The target is an archaeal Sjogren's syndrome/scleroderma autoantigen 1: MSSDWAREMAKLLRSGATMLSYSCPECGSPLFRLKSGEIWCARCQKRVIILREGEDEAAVVQRELLWENLEGAILRKLSRLSGLLSEEEEPERIREIAESISTLLTSLQRLRRLKK

The starting design is a 64-residue minibinder: QIEFEFPASEESIEEAIALGAAARPAFERAGWSFELRLDEDGNTMHLTIPPDGEPHSLRFRFLQ

Folding the sequences together gives this model.
């Protein structure tokens, strides 16, 4: 076992991830649950999903991808709005941008809470 | 749920990871699971055994 992987796993713990007692299906290393709720294999550098008995794999995968795509879209819009805010000088326009940012932040918080 | 706490250091974190990885087969045979996490302050390791351990029927897949 390489000390590189133990150090990388320690970094995950320090970032707030939780080490699980389950092993990666390919490499056998411990799996981690990130603060986002995603399951991650540090050695393979890939996301892993957990399927319980009776769950439809395709449906679970589709739902995970939908959540990821939605979060990504929200983050991209926030990034663009942040740039617009920093350049905007019209007070009424600034207010509109700030309201949009506030709405998207609320949506992001709700989305992440549901992933838990 | 059962929870154990112990102090965290750079060396003890890596040792806890290695010990947890080595203990996994025994926990799996007993039908139990565990979680290991670090406190927000970074000073305390928490080992948690959830009250309803996961059965052997769990499957894991990579997300493409």
């Amino acid at each position: 076992m390489s000390s590189d992987w133990a150090r990388e796993m320690a970094k995950l713990l320090r970032s707030g991830a939780t080490m699980l007692s389950y092993s990666c299906p390919e490499c056998g290393s411990p799996l981690f649950r990130l603060k986002s709720g995603e399951i991650w294999c540090a050695r393979c550098q890939k996301r892993v999903i957990i399927l319980r008995e009776g769950e439809d794999e395709a449906a679970v995968v589709q739902r995970e991808l939908l959540w990821e795509n939605l979060e990504g879209a929200i983050l991209r819009k926030l990034s663009r709005l942040s740039g617009l805010l920093s350049e905007e000088e019209e007070p009424e326009r600034i207010r509109e941008i700030a309201e949009s940012i506030s709405t998207l932040l609320t949506s992001l918080q709700r989305l992440r809470r549901l992933k838990k | 749920q059962i929870e154990f706490e112990f102090p965290a250091s750079e060396e003890s974190i890596e040792e806890a990871i290695a010990l947890g990885a080595a203990a996994r087969p025994a926990f799996e045979r007993a039908g139990w699971s565990f979680e290991l996490r670090l406190d927000e302050d970074g000073n305390t390791m928490h080992l948690t055994i959830p009250p309803d351990g996961e059965p052997h029927s769990l499957r894991f897949r990579f997300l493409q």

The site has two parts. Binder helix 1 and strand 2 meet the target's first helix and its strand around Met19, while binder strand 4 pairs with the target strand around Ile49. All structures and changes in binding here come from computation, not measurement.

The first design combines E10Q, F34Q and L63Y. Binder Glu10 grazes target Arg14, while Phe34 and Leu63 make backbone hydrogen bonds and packing contacts with target Ser21 and Arg47, respectively. Upon mutation, the complex is predicted to form far less readily. No reliable pose emerges; losing the aromatic ring at 34 is one possible cause.

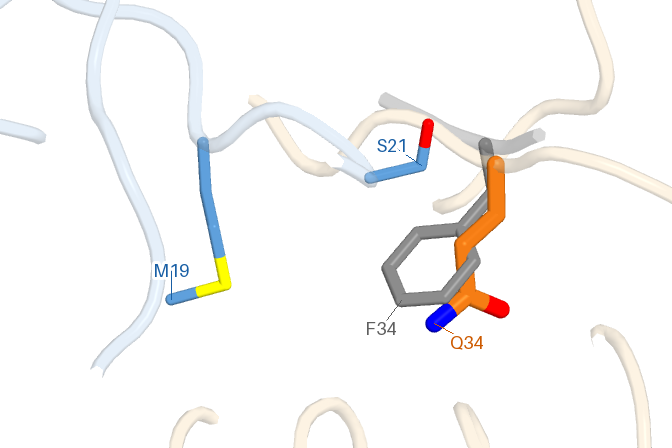
F34Q near target Met19 and Ser21, with the old side chain gray, the new one orange and target residues blue. The close-ups each come from a single predicted structure, whose polar contacts are dashed; only those that persist from model to model count as bonds in the text.

Next come E54H and R61Q. Binder Glu54 and Arg61 form salt bridges with target Arg52 and Glu57, respectively. The pair leaves predicted affinity about unchanged. His54 makes no lasting contact, while Gln61 hydrogen-bonds to target Glu57 and keeps the backbone pairing. Neither salt bridge seems essential.

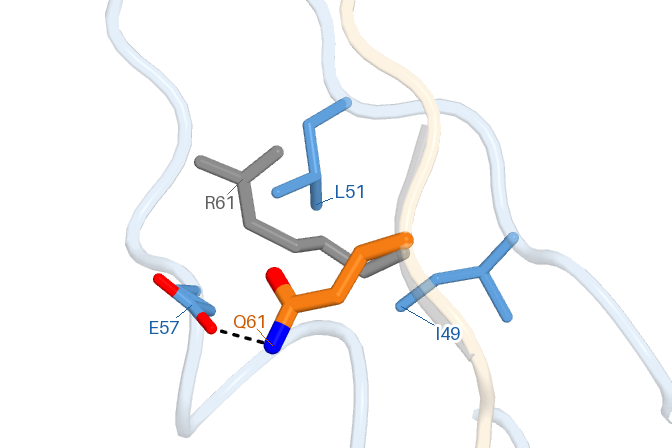
R61Q beside target Ile49, Leu51 and Glu57.

I17L and L58Y alter both parts of the interface. Binder Ile17 lies against target Met9, Ala10, Leu13 and Met19, and binder Leu58 against target Tyr22, Ile50 and Arg52. The predicted binding outlook is negative, with no dependable pose. Shifted branching at 17 or added bulk at 58 may spoil the fit.

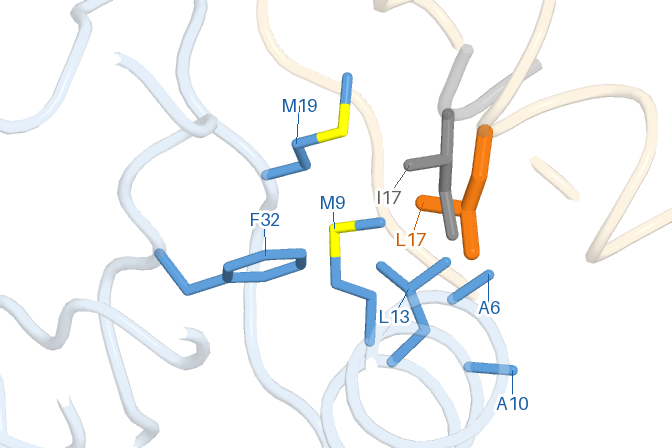
I17L among target Met9, Ala10, Leu13 and Met19.

A18R replaces a helix 1 alanine that has no steady contact. Swapped into the starting design, it boosts predicted binding. Arg18 reaches target Trp5 and Ala6, binder Ile17 also meets that tryptophan, and binder Glu14 gains a salt bridge to target Arg7, although the bridge from binder Glu54 disappears. The long side chain probably helps seat the helices together. A18R is carried forward.

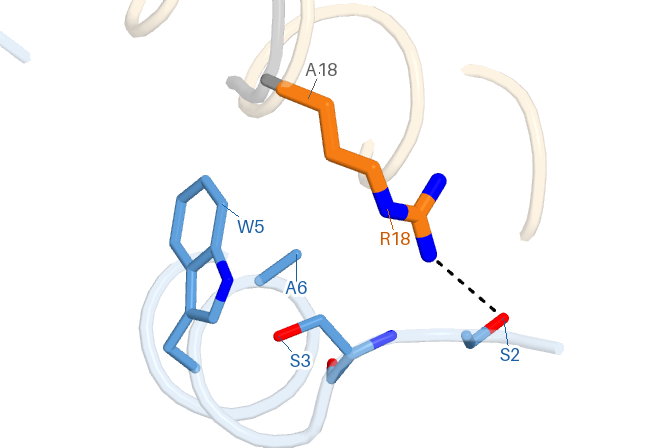
A18R near target Ser3, Trp5 and Ala6.

F62L changes a strand 4 residue that touches target Cys24, Glu26, Cys44, Lys46 and Val48. It has a neutral influence on modelled binding and is not kept. Leu62 retains those contacts and adds target Pro25, suggesting that this patch needs no aromatic ring.

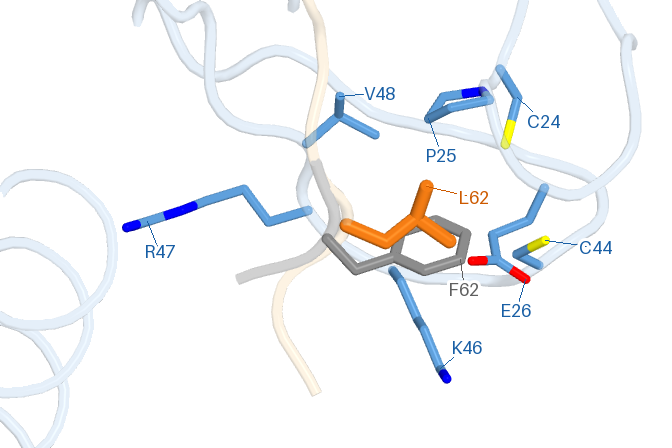
F62L among target Cys24, Pro25, Glu26, Cys44, Lys46 and Val48.

I17M and R59V change the helix 1 isoleucine and a strand 4 arginine paired with target Leu51. Predicted affinity shows a large decline from the best design so far. Val59 preserves the pairing, but binder Met17 loses target Trp5, Ala6 and Ala10, and binder Arg18 disengages. Flexible methionine may brace the helices less well than branched isoleucine, though its effect is not isolated.

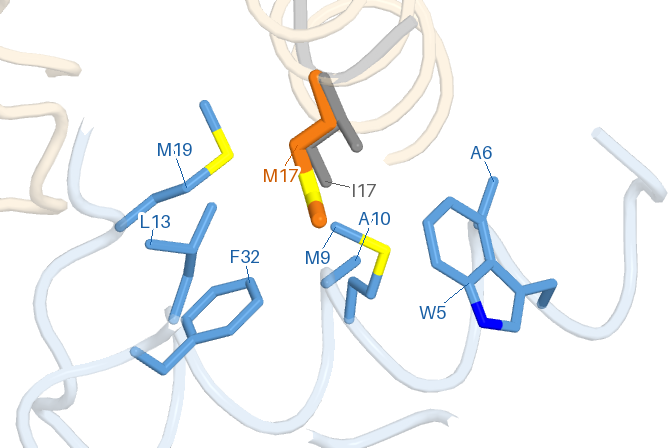
I17M among target Trp5, Met9, Ala10, Leu13 and Met19.

R24Q comes with F62I. Binder Arg24, in helix 1, touches target Ser21 and Pro30 and hydrogen-bonds to target Ser23 and Gly28; binder Phe62 covers the patch around target Cys24. With both mutations, the complex is predicted to form more readily. Gln24 trades the bond to target Gly28 for one to the backbone of target Leu20, while Ile62 touches less than phenylalanine did. A better polar fit or isoleucine's preference for strands could contribute. Both mutations join A18R.

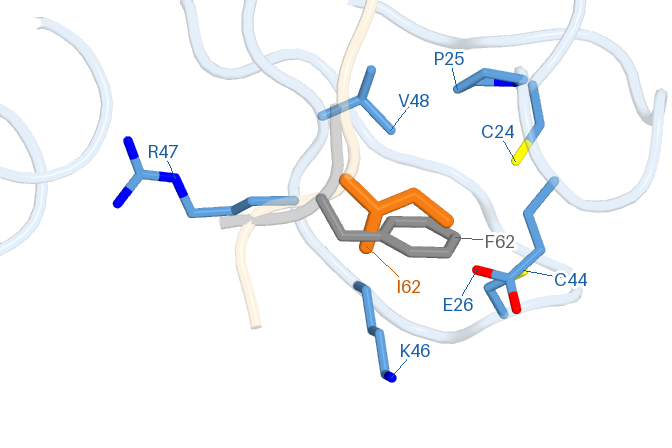
F62I near target Cys24, Glu26 and Lys46.

M45I alters a strand 3 methionine that only brushes target Leu13. It keeps computed affinity about level and is set aside. Ile45 has no persistent contact, consistent with a peripheral position.

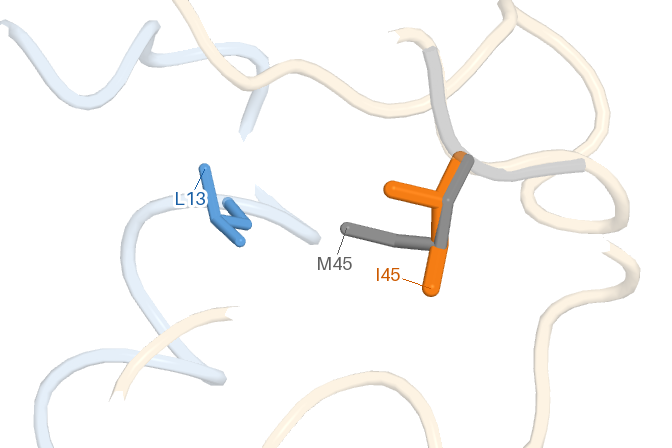
M45I near target Leu13.

I13L, L63F and Q64I follow. Binder Ile13 touches target Ala10, Leu63 pairs with target Arg47, and Gln64 hydrogen-bonds to target Lys46. The predicted outlook is neutral, and none is retained. Binder Leu13 adds contacts with target Leu13 and Arg14, but the binder's tail loses its hydrogen bonds at 63 and 64. Gains and losses may cancel.

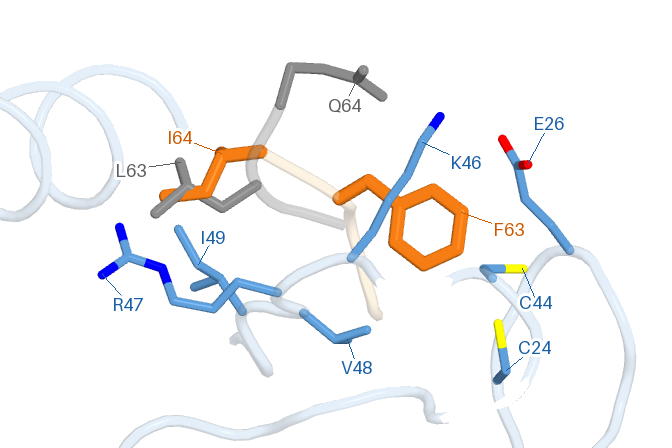
L63F and Q64I near target Lys46, Arg47 and Ile49.

E14Q and R61M remove the charges that pair with target Arg7 and Glu57. Introduced into the best design so far, they do not appreciably alter predicted binding and are dropped. Gln14 still rests on target Ala6 and Arg7, while Met61 keeps its backbone bond and touches target Leu51 and Val61. Exposed salt bridges often contribute little because water competes for them, which may apply here.

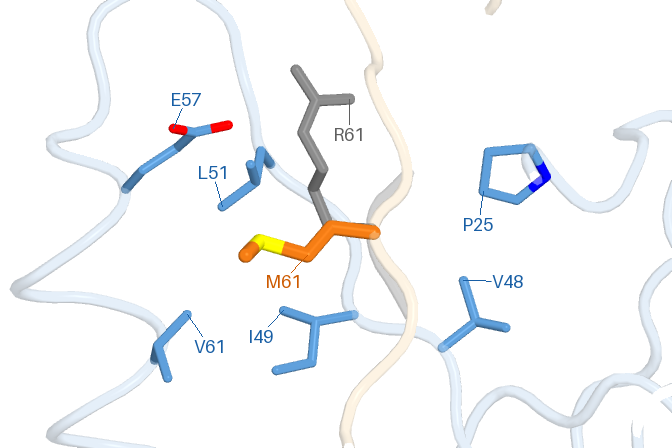
R61M near target Ile49, Leu51, Glu57 and Val61.

F6E puts a charge in strand 1, where binder Phe6 has no stable target contact. Its influence on predicted binding is neutral, so phenylalanine stays. Glu6 also lies clear of the target, which probably explains the indifference.

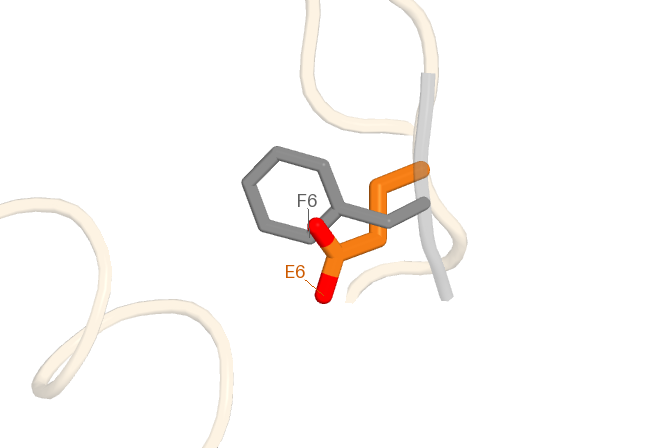
F6E, with no target residue close enough to draw.

A21F and L63V enlarge one side chain and shrink another. Binder Ala21 touches target Trp5, and binder Leu63 touches target Arg47, Ile49 and Leu65. Expected affinity shows no real departure from the best design so far, which stands. Phe21 reaches the target loop from Gly28 to Pro30, while Val63 keeps its backbone bond but packs less widely. The changes may offset each other.

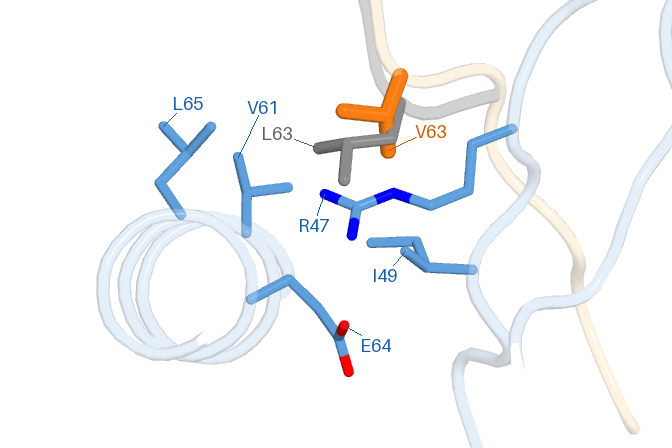
L63V near target Arg47, Ile49 and Leu65.

S9E, A21G and F34V change a loop serine without steady contacts, the alanine against target Trp5, and the phenylalanine against target Ser21. Upon these mutations, the modelled complex forms far less readily, and its pose is uncertain. Glycine may weaken helix 1, or valine may be a poor substitute for the ring. The latter would fit the earlier F34Q design, but neither isolates position 34.

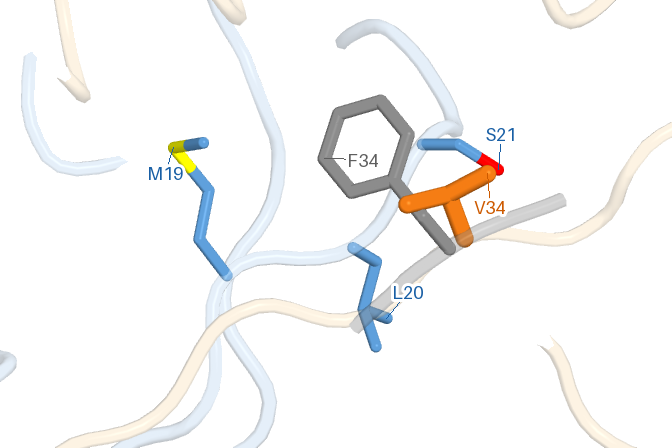
F34V beside target Met19, Leu20 and Ser21.

E14Y, E35Q and F60Y come next. The glutamates bridge to target Arg7 and Arg33, while binder Phe60 nestles among target Tyr22, Pro25, Leu31, Val48 and Ile50. Together the mutations lower predicted affinity. Both salt bridges go, helix 1 loses some contact with target Trp5, and Tyr60 lies against target Leu51 and Glu57 instead. The hydrophobic pocket may reject a hydroxyl, although the other mutations could share responsibility.

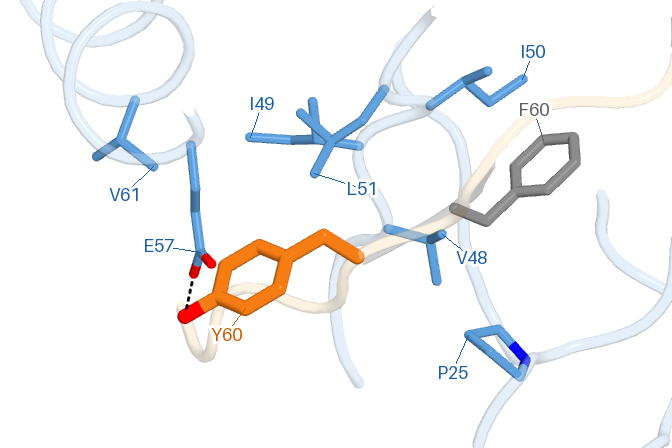
F60Y near target Pro25, Val48, Ile50, Leu51 and Glu57.

E14Q alone neutralizes the glutamate that touches target Ala6 and Arg7. Placed in the best design so far, it leaves predicted binding much the same and is not adopted. Gln14 keeps the packing without the salt bridge, more direct evidence that this charge is dispensable.

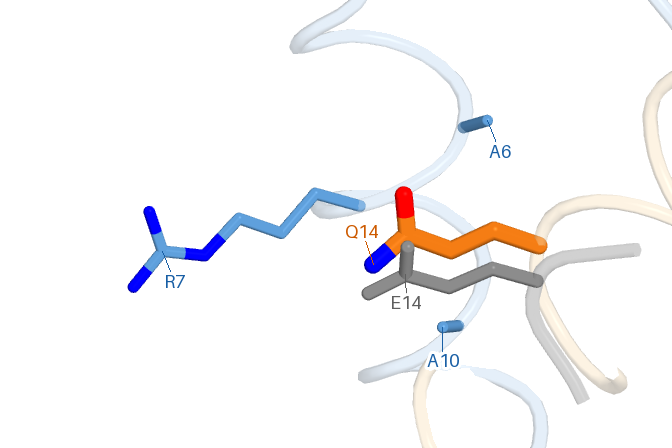
E14Q beside target Ala6, Arg7 and Ala10.

L36Y, L38M and R59E affect both pairing strands. Binder Leu36 pairs with target Met19, Leu38 touches target Leu13 and Arg14, and Arg59 pairs with target Leu51. The combination strongly disfavors predicted binding. Tyrosine may crowd the interface at strand 2, but without a trustworthy pose the contacts cannot settle the cause.

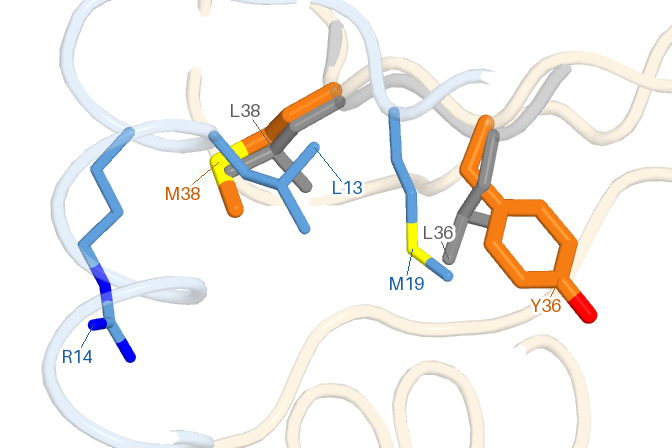
L36Y and L38M near target Leu13, Arg14 and Met19.

I2R, G20L and P50R change two strand residues without steady contacts and a helix 1 glycine that skims target Met19. Computed affinity improves over the best design so far. Binder Leu20 now packs against target Met19, and binder Phe34, Leu36 and Ile62 gain contacts with target Leu20, Leu13 and Pro25, respectively. Leucine plausibly fills a gap and steadies the helix. Neither arginine engages the target, though indirect effects remain possible. All three are kept.

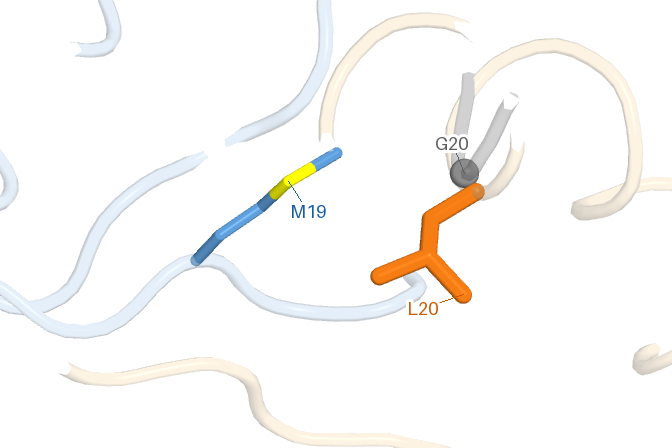
G20L beside target Met19.

I62P and Q64N alter the binder's end, where Ile62 touches target Cys24, Pro25, Glu26 and Lys46, and binder Gln64 grazes that lysine. The complex is predicted to form about as readily, and neither is kept. Pro62 retains target Pro25 and Glu26, and binder Asn64 remains marginal. This end of the strand appears tolerant.

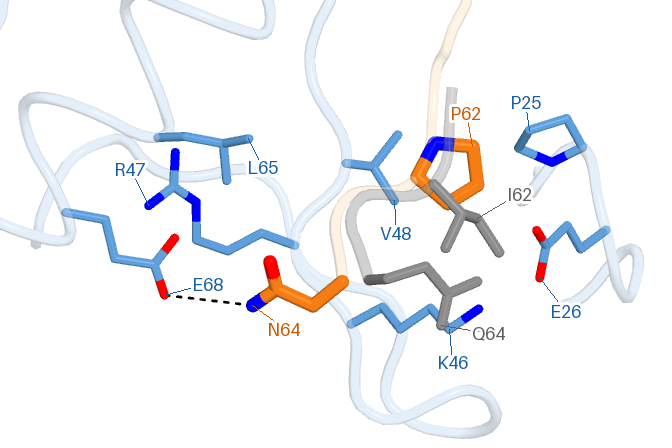
I62P and Q64N near target Pro25, Glu26 and Lys46.

The best design overall carries I2R, A18R, G20L, R24Q, P50R and F62I. It has a confidently modelled interface and is predicted to bind far better than the start.

Its sequence is: QREFEFPASEESIEEAIRLLAAAQPAFERAGWSFELRLDEDGNTMHLTIRPDGEPHSLRFRILQ

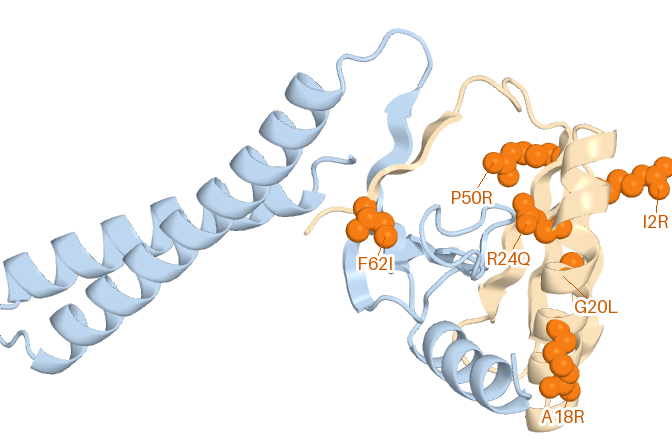
The final complex, with the target pale blue, the binder pale orange and side chains that differ from the start as orange spheres.

The predictions favor a binder that pairs its backbone with both target strands, through positions 34 and 36 on one side and 59, 61 and 63 on the other. Hydrophobic side chains support this pairing: binder Phe34, Leu36, Leu38 and Leu58, with Phe60 in the pocket by target Tyr22. On binder helix 1, they favor branched Ile17, a long Arg18 reaching target Trp5 and, on evidence from combined mutations, hydrophobic Leu20 and polar Gln24. The charges at binder positions 14, 54 and 61 appear optional, and 62 accepts several nonpolar shapes. The changes to avoid, each seen only alongside others, are replacing binder Ile17 or Phe34, putting glycine at 21, and introducing tyrosine at 36, 58 or 60.